# A nanobody against 4a-hydroxytetrahydrobiopterin dehydratase

The starting design is a 116-residue nanobody (VHH) that sits across a helix and a strand of 4a-hydroxytetrahydrobiopterin dehydratase from Pseudomonadota. All structures and binding outcomes here are a model's predictions, not measurements.

Target sequence: MSFDMSDELQGWERRDKPPTLYRRFSFERYAQTRAFLDALSVLCDEFKRHPQNISFGTTYVNVTLEPADDKVFASQDETFAARISALAEQGK

Starting design: EVQLVESGGGQVETGGSLRLSCQASGSISSISALAWFRQRPGKEREFVATIQNRLGLITYGSSVKGRFTISRDNAKSTVYLQMNSLKPEDTAVYYCYAGAGYEESWGQGTQVTVSS

A model of the two together, with the target as the first chain:
């Protein structure tokens, strides 16, 4: 069953094997990248959820999400992804 | 405000090892990231390694990955940089860095010289 991406998932790349959502966030300075990572840690605590993968450098963060429930993306995943995207806008 | 003091710099031969220390003081509870940067002669300051407190994430610059290890001792408010397999290109002033939100604090630097 396919998950349709909403407009709130602009910038996220969906893959189906395995089902993942991926986004690279870019920043001008390390302070902005750090601020995003700090905010992401707080969001993870709020949602009781951690992205499957987080990799970063001084000016970027790559985030990979897998579905919260067994292999199928749903509205809760969209909400988490949208909240992560919003954090990146706050630091700019 | 955070104050950072580096130590452990010096001269070492190619292939050798050196451990840098950085002691943090002041408003240290707000620190979310500790890092090392370096400035090689005639070059701009470049990233070496960082450790992110809450997410437990560590990353390295490509030129030092596999040779350098960042670690921390929370009880002593100290971050370390273990530098192994040193090369002449690692010669630089090494700076400790602390980030708290958008605030950045820098140490005064410690010289590392790797002789051939």
């Amino acid at each position: 069953m396919s998950f349709d991406m909403s407009d709130e998932l602009q910038g996220w790349e969906r893959r189906d094997k395995p089902p993942t959502l991926y986004r690279r966030f870019s920043f001008e300075r390390y302070a902005q990248t750090r601020a995003f990572l700090d905010a992401l840690s707080v969001l993870c605590d709020e949602f009781k959820r951690h992205p499957q993968n987080i990799s970063f450098g001084t000016t970027y963060v790559n985030v990979t999400l897998e579905p919260a429930d067994d292999k199928v993306f749903a509205s809760q995943d969209e909400t988490f992804a949208a909240r992560i995207s919003a954090l990146a806008e706050q630091g700019k | 405000e955070v104050q950072l003091v580096e130590s452990g710099g010096g001269q070492v031969e190619t292939g050798g090892s050196l451990r840098l220390s950085c002691q943090a003081s002041g408003s240290i509870s707000s620190i979310s990231a500790l890092a090392w940067f370096r400035q090689r002669p005639g070059k701009e300051r470049e990233f070496v390694a960082t450790i992110q407190n809450r997410l437990g994430l560590i990353t390295y610059g490509s030129s030092v990955k596999g040779r350098f290890t960042i670690s921390r001792d929370n009880a002593k408010s100290t971050v370390y940089l273990q530098m192994n397999s040193l090369k002449p290109e690692d010669t630089a002033v090494y700076y400790c860095y602390a980030g708290a939100g958008y605030e950045e604090s820098w140490g005064q630097g410690t010289q590392v010289t790797v002789s051939s």

Numbering is sequential along each chain, rather than by an antibody scheme.

The binder's CDR3 meets the target helix near Tyr30 and Arg34, while CDR1 hydrogen-bonds to target Asp38. CDR2 spans target Leu37 and Ser41 on that helix and Ile54 and Phe56 on the strand. From the framework, binder Phe37 and Phe47 rest against target Tyr30 and Thr58, respectively.

Each design carries replacements in the binder and is compared with the parent, the best design so far.

## CDR2 and its partner loops along the helix and strand

Problem 1. What happens when L57Y in CDR2 is combined with G101L and E103D in CDR3?

Solution. The design scores far below the parent. It has no reliable pose, so only the old contacts can guide us. Binder Leu57 packs against target Ile54 and Phe56, while Gly101 and Glu103 hydrogen-bond to target Arg34 through their backbones. Tyrosine may crowd the strand, or replacing the flexible glycine may reshape CDR3.

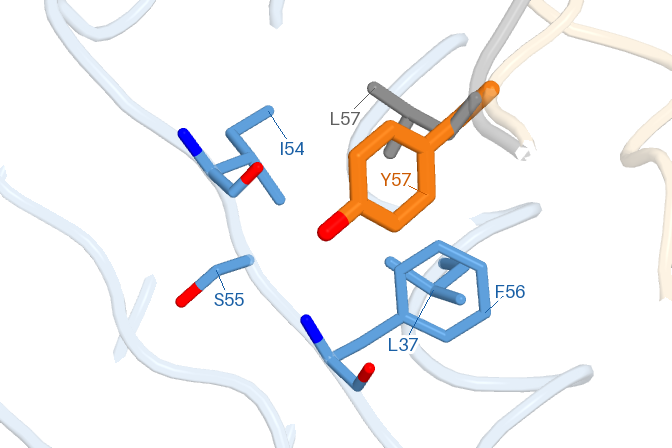
L57Y laid on the parent's pose near target Ile54 and Phe56, with the old side chain gray, the new one orange and target residues blue. The close-ups each come from a single predicted structure, whose polar contacts are dashed; the description keeps to bonds found in a majority of the models.

Problem 2. How does Q52Y in CDR2 fare together with E103Q and E104Y in CDR3?

Solution. The modelled interaction gets much weaker, and the binder's placement becomes uncertain. In the parent, Gln52 touches target Leu37, and Glu104 forms a salt bridge with target Arg29. Tyrosine cannot supply that negative charge, a plausible cost, although the other replacements may also contribute.

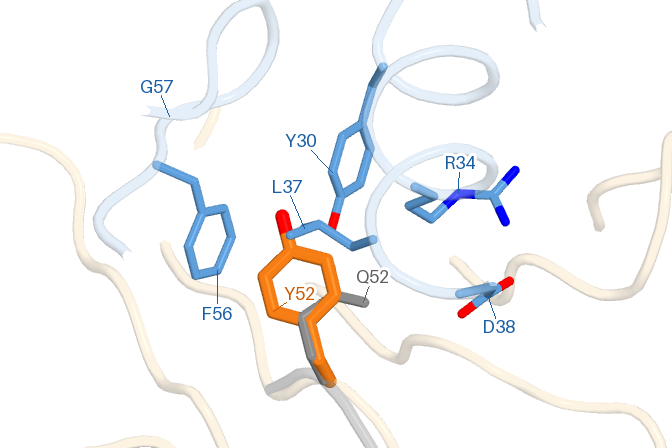
Q52Y on the parent's pose, near target Arg34, Leu37 and Phe56.

Problem 3. What follows from L55F in CDR2 with G99E and Y102F in CDR3?

Solution. The set is predicted to be strongly deleterious, and no dependable pose emerges. Binder Leu55 originally lies against target Leu37, Ser41 and Ile54, and Gly99 grazes target Arg34. Tyr102 covers target Ala31, Gln32 and Ala35 and hydrogen-bonds to the backbone of Gly91. Phenylalanine has no hydroxyl for such a bond, and the other two replacements add bulk that may not fit.

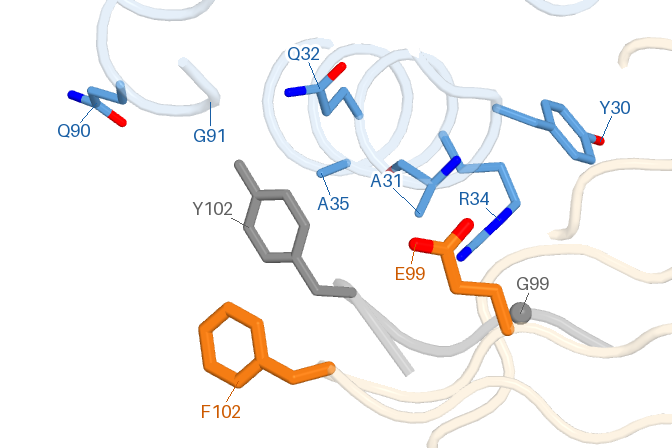
Y102F and G99E on the parent's pose, near target Gln32, Arg34 and Gly91.

Problem 4. What is the effect of L55Y in CDR2 with Y102T and E104R in CDR3?

Solution. This design is predicted to bind far more weakly. The model cannot place it with confidence, but the chemistry suggests several costs. Tyrosine enlarges a side chain lying between helix and strand, threonine covers less helix than Tyr102, and binder Arg104 would put a positive charge beside target Arg29.

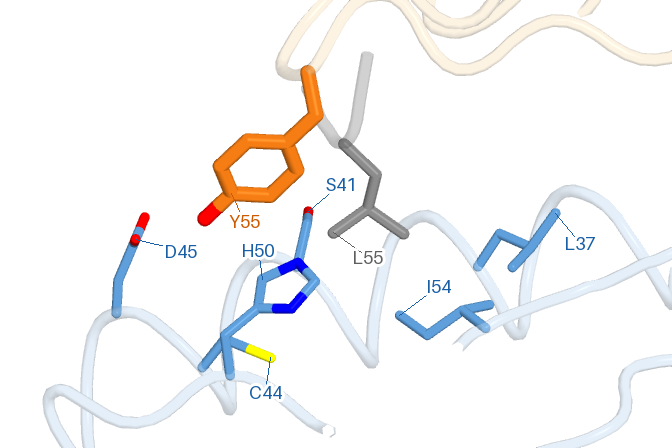
L55Y on the parent's pose, near target Leu37, Ser41 and Ile54.

Problem 5. What does Q52F in CDR2 do by itself?

Solution. It scores below the parent. Swapping glutamine for a hydrophobic ring looks reasonable next to target Leu37, yet the pose is unreliable. The ring may lack room in these surroundings.

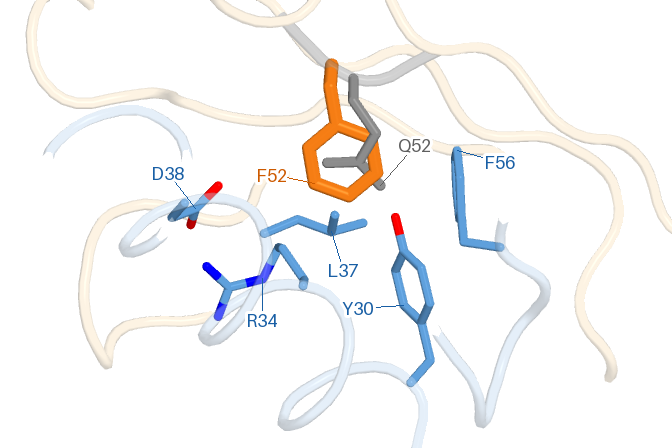
Q52F near target Arg34, Leu37 and Phe56.

Problem 6. How does A35F in CDR1 combine with Q52Y and R54I in CDR2?

Solution. The predicted effect is strongly deleterious, with no settled pose. Binder Ala35 has no consistent target contact in the parent, and Arg54 rests against target Ser41. Two added rings could crowd the binder, while isoleucine lacks arginine's reach and charge. Their effects cannot be separated.

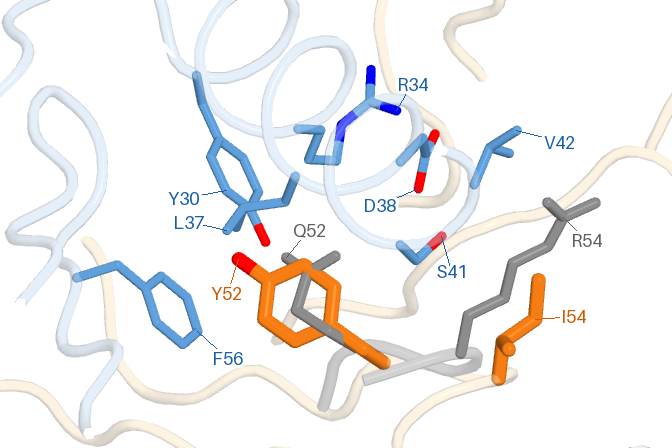
Q52Y and R54I on the parent's pose, near target Leu37, Ser41 and Phe56.

## CDR1, CDR3 and neighboring positions around target Arg34

Problem 7. What comes of I31F, Q52L and Y102L, one replacement in each CDR?

Solution. The modelled interaction gets weaker, and the pose is uncertain. Binder Ile31 has no regular target contact to lose. Leucine at 52 could in principle suit target Leu37, while leucine at 102 gives up the ring and hydroxyl. The old contacts do not identify the cause.

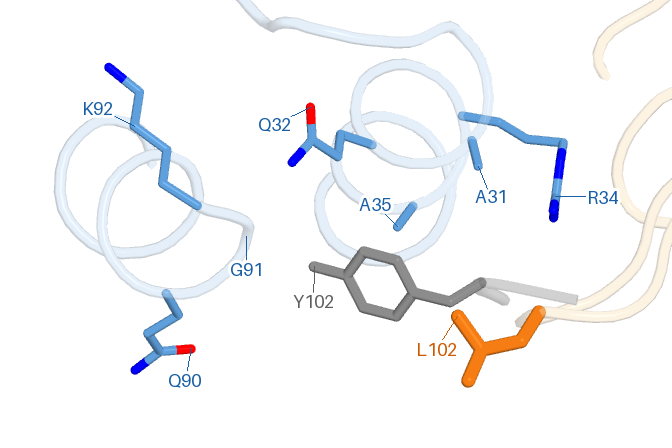
Y102L near target Ala31, Gln32, Ala35 and Gly91.

Problem 8. What about A33G, Q52F and Y102L, again one in each CDR?

Solution. The design scores far above the parent and takes its place. Binder Ala33 packed against target Arg34, whereas Gly33 makes a backbone hydrogen bond to target Asp38. Phe52 now touches target Arg34 and Phe56 as well as Leu37. There are losses too: Leu102 keeps only the contact with target Gln32, and binder Thr50 stops packing on target Tyr30.

Since Q52F alone is predicted to be deleterious, its companions matter. Removing the methyl group at 33 may let the ring settle beside target Arg34, but no design tests A33G alone.

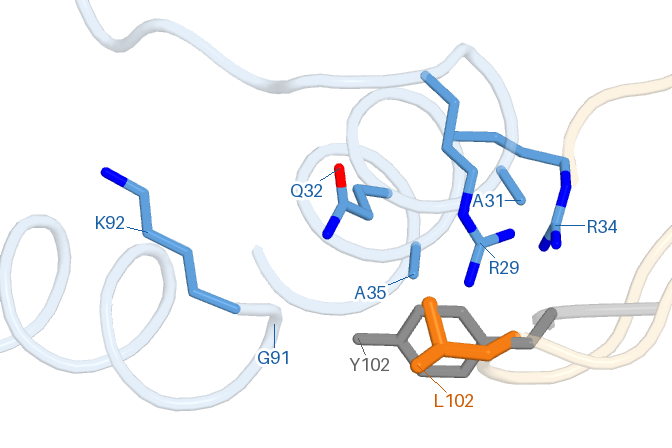
Y102L near target Ala31, Gln32 and Gly91.

Problem 9. How does this parent respond to S32G in CDR1 with G99A and A100M in CDR3?

Solution. It is predicted to bind much more weakly, without a trustworthy pose. All three original residues only brush target Arg34, and Ser32 and Gly99 also brush Asp38. Light contact need not mean spare room, and exchanging glycines can alter the shapes a loop adopts.

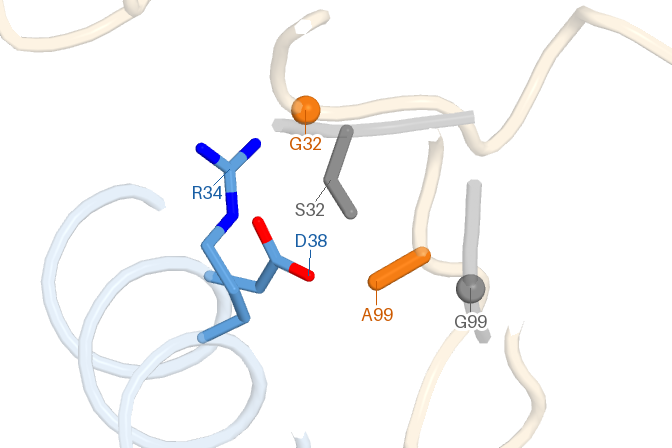
G99A and S32G near target Arg34 and Asp38.

Problem 10. What does I31F in CDR1 do alone?

Solution. The replacement is predicted to be deleterious. Neither isoleucine nor phenylalanine holds a steady target contact here, and the backbone hydrogen bond from binder Gly33 to target Asp38 disappears. The ring may disturb CDR1 without gaining anything in return.

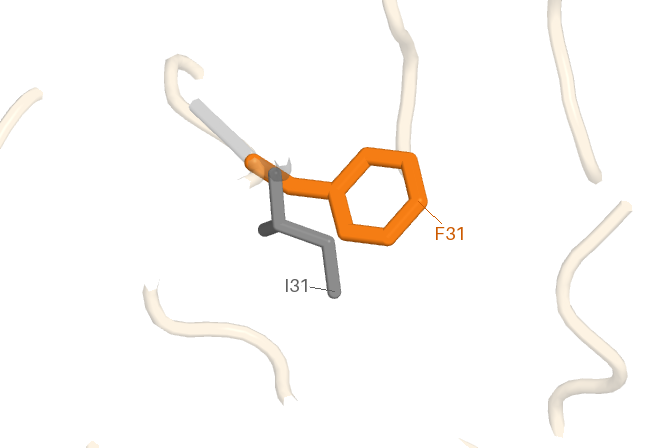
I31F, with no target residue close enough to be drawn.

Problem 11. What is the result of G99L in CDR3?

Solution. The score falls far below the parent's, and the pose becomes unreliable. Gly99 only skims target Arg34 and Asp38, yet this replacement alone accounts for the drop. The position probably needs glycine's small size or backbone freedom, which also fits the designs containing G99E and G99A.

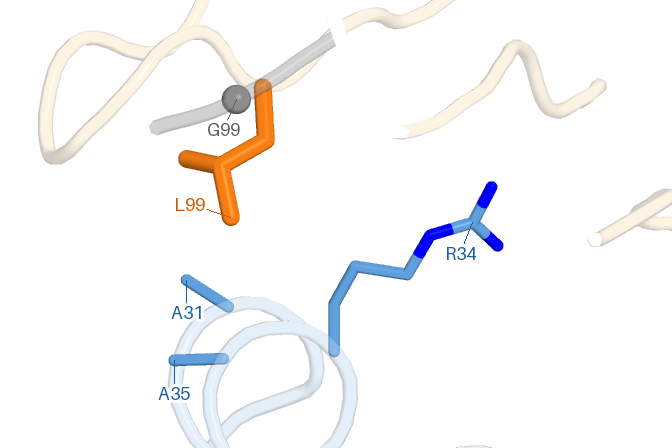
G99L near target Ala31, Arg34 and Ala35.

Problem 12. How does Y97Q, at the base of CDR3, affect the design?

Solution. The modelled interaction gets stronger, and Y97Q is carried forward. Like tyrosine, glutamine packs on target Tyr30 and hydrogen-bonds to Arg34, though it no longer packs against that arginine. Binder Ala35 now reaches target Tyr30, and the salt bridge from binder Glu104 to target Arg29, seen in the starting design, returns. A slimmer polar side chain may let its neighbors sit closer.

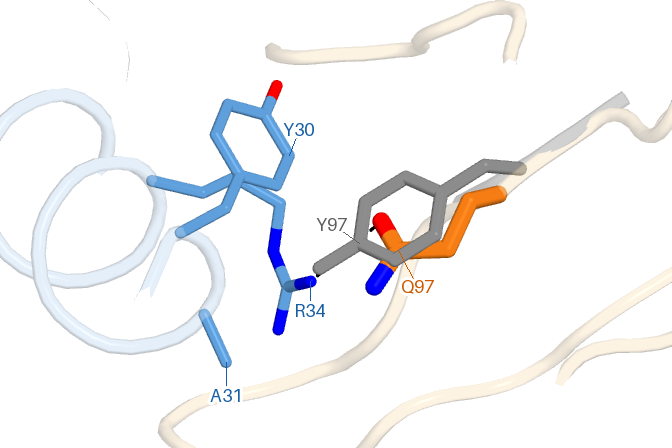
Y97Q near target Tyr30, Ala31 and Arg34.

## The strand edge and the helix toward target Asp45

Problem 13. What happens with T59H in CDR2?

Solution. It is predicted to be beneficial and joins the parent. By this stage Thr59 only packs against target Phe56. Histidine keeps that contact, extends to target Gly57 and hydrogen-bonds to the Phe56 backbone, as threonine did at the start. A flat ring with polar nitrogens seems well suited to this strand edge.

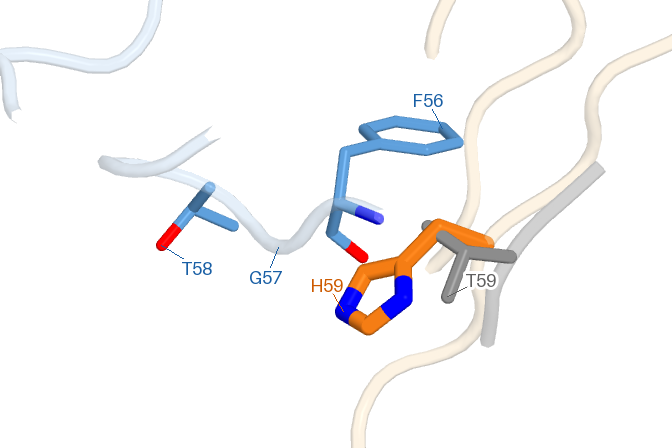
T59H near target Phe56, Gly57 and Thr58.

Problem 14. How does L55F in CDR2 fare alone?

Solution. The design is predicted to bind more weakly. Leu55 packs against target Leu37 and Ser41, and its backbone hydrogen-bonds to target His50. Phenylalanine spreads over target Leu40, Ser41, Cys44, His50 and Ile54, but loses both the Leu37 contact and the hydrogen bond. Broader contact apparently does not make up for leucine's fit.

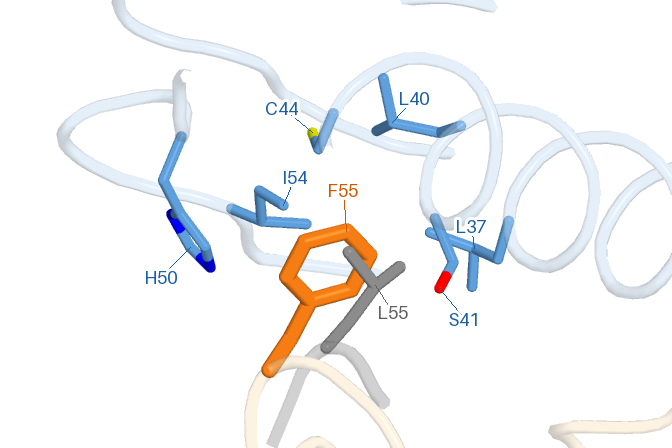
L55F near target Leu37, Leu40, Cys44 and His50.

Problem 15. What follows from I31F, N53L and A100R, one in each CDR?

Solution. This design is predicted to bind more tightly and becomes the parent. Where Ile31 had no lasting contact, Phe31 packs against target Ser41, Val42 and Asp45 and makes a backbone hydrogen bond to Ser41. Binder Leu55 also gains target Leu40. Position 53 still has no steady contact, and Arg100, like alanine, only grazes target Arg34.

The new contacts point to Phe31, but I31F alone scores below an earlier parent. Its companions, or the intervening Y97Q and T59H, may help position it, so the credit belongs to the set.

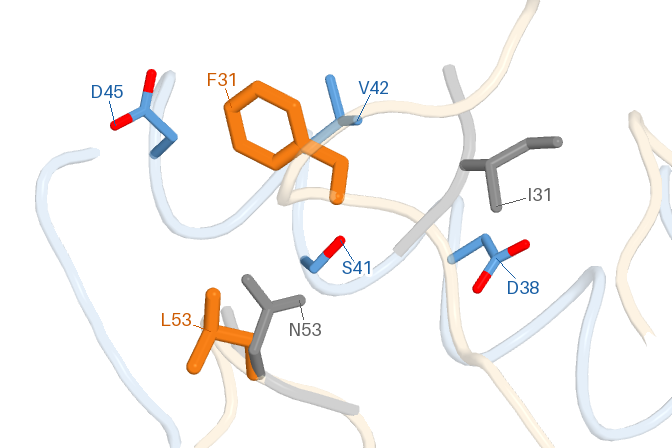
I31F and N53L near target Ser41, Val42 and Asp45, with the old binder laid on the new pose.

Problem 16. What does T50F in CDR2 do?

Solution. The modelled interaction gets much weaker, and no credible pose remains. In this parent, Thr50 hydrogen-bonds to target Tyr30 and packs against both Tyr30 and Phe56. Phenylalanine removes the hydroxyl and probably overfills the space beside those rings.

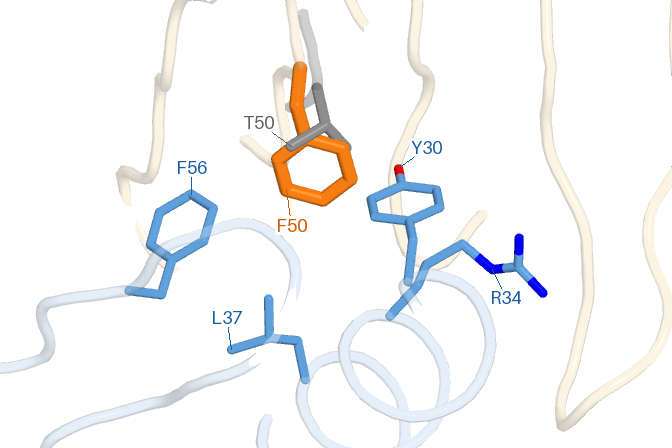
T50F near target Tyr30, Leu37 and Phe56.

## The assembled interface

The best design comes from Problem 15 and carries I31F, A33G, Q52F, N53L, T59H, Y97Q, A100R and Y102L. It scores far above the starting design, and its interface is predicted with confidence.

Final design: EVQLVESGGGQVETGGSLRLSCQASGSISSFSGLAWFRQRPGKEREFVATIFLRLGLIHYGSSVKGRFTISRDNAKSTVYLQMNSLKPEDTAVYYCQAGRGLEESWGQGTQVTVSS

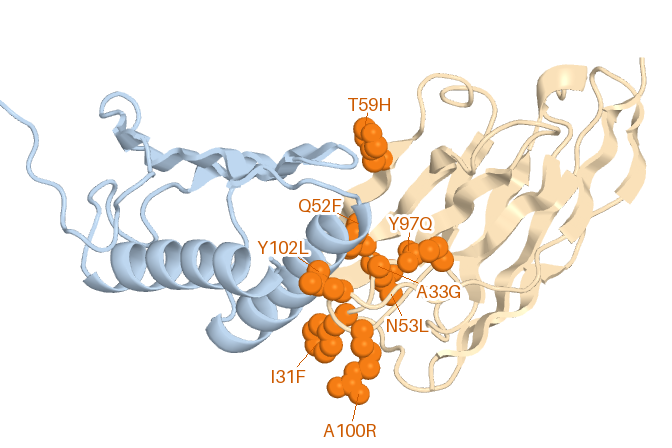
The whole final complex, with the target pale blue, the binder pale orange and side chains that differ from the start as orange spheres.

## What this target wants from a binder

The predictions favor a binder that surrounds target Arg34 with hydrogen bonds, here from the backbones of Gly99, Gly101 and Glu103. They favor glycine at binder position 99, a small hydroxyl-bearing residue at 50 and glutamine over tyrosine at 97, the latter two near target Tyr30.

Across the helix and strand, they favor leucine at binder position 55 against target Leu37, and histidine at 59 along target Phe56 and Gly57. Binder Leu57 adds hydrophobic packing on the strand. Salt bridges flank the site, from binder Glu104 to target Arg29 and from binder Arg54 to target Asp45, though neither is tested by a single replacement.

Aromatic rings are favored only in context: binder Phe52 alongside Gly33 and Leu102, and Phe31 alongside Leu53 and Arg100. The predictions argue against bulk at binder positions 50 and 99, against a ring at 55, and against assuming that more contacts make a better design.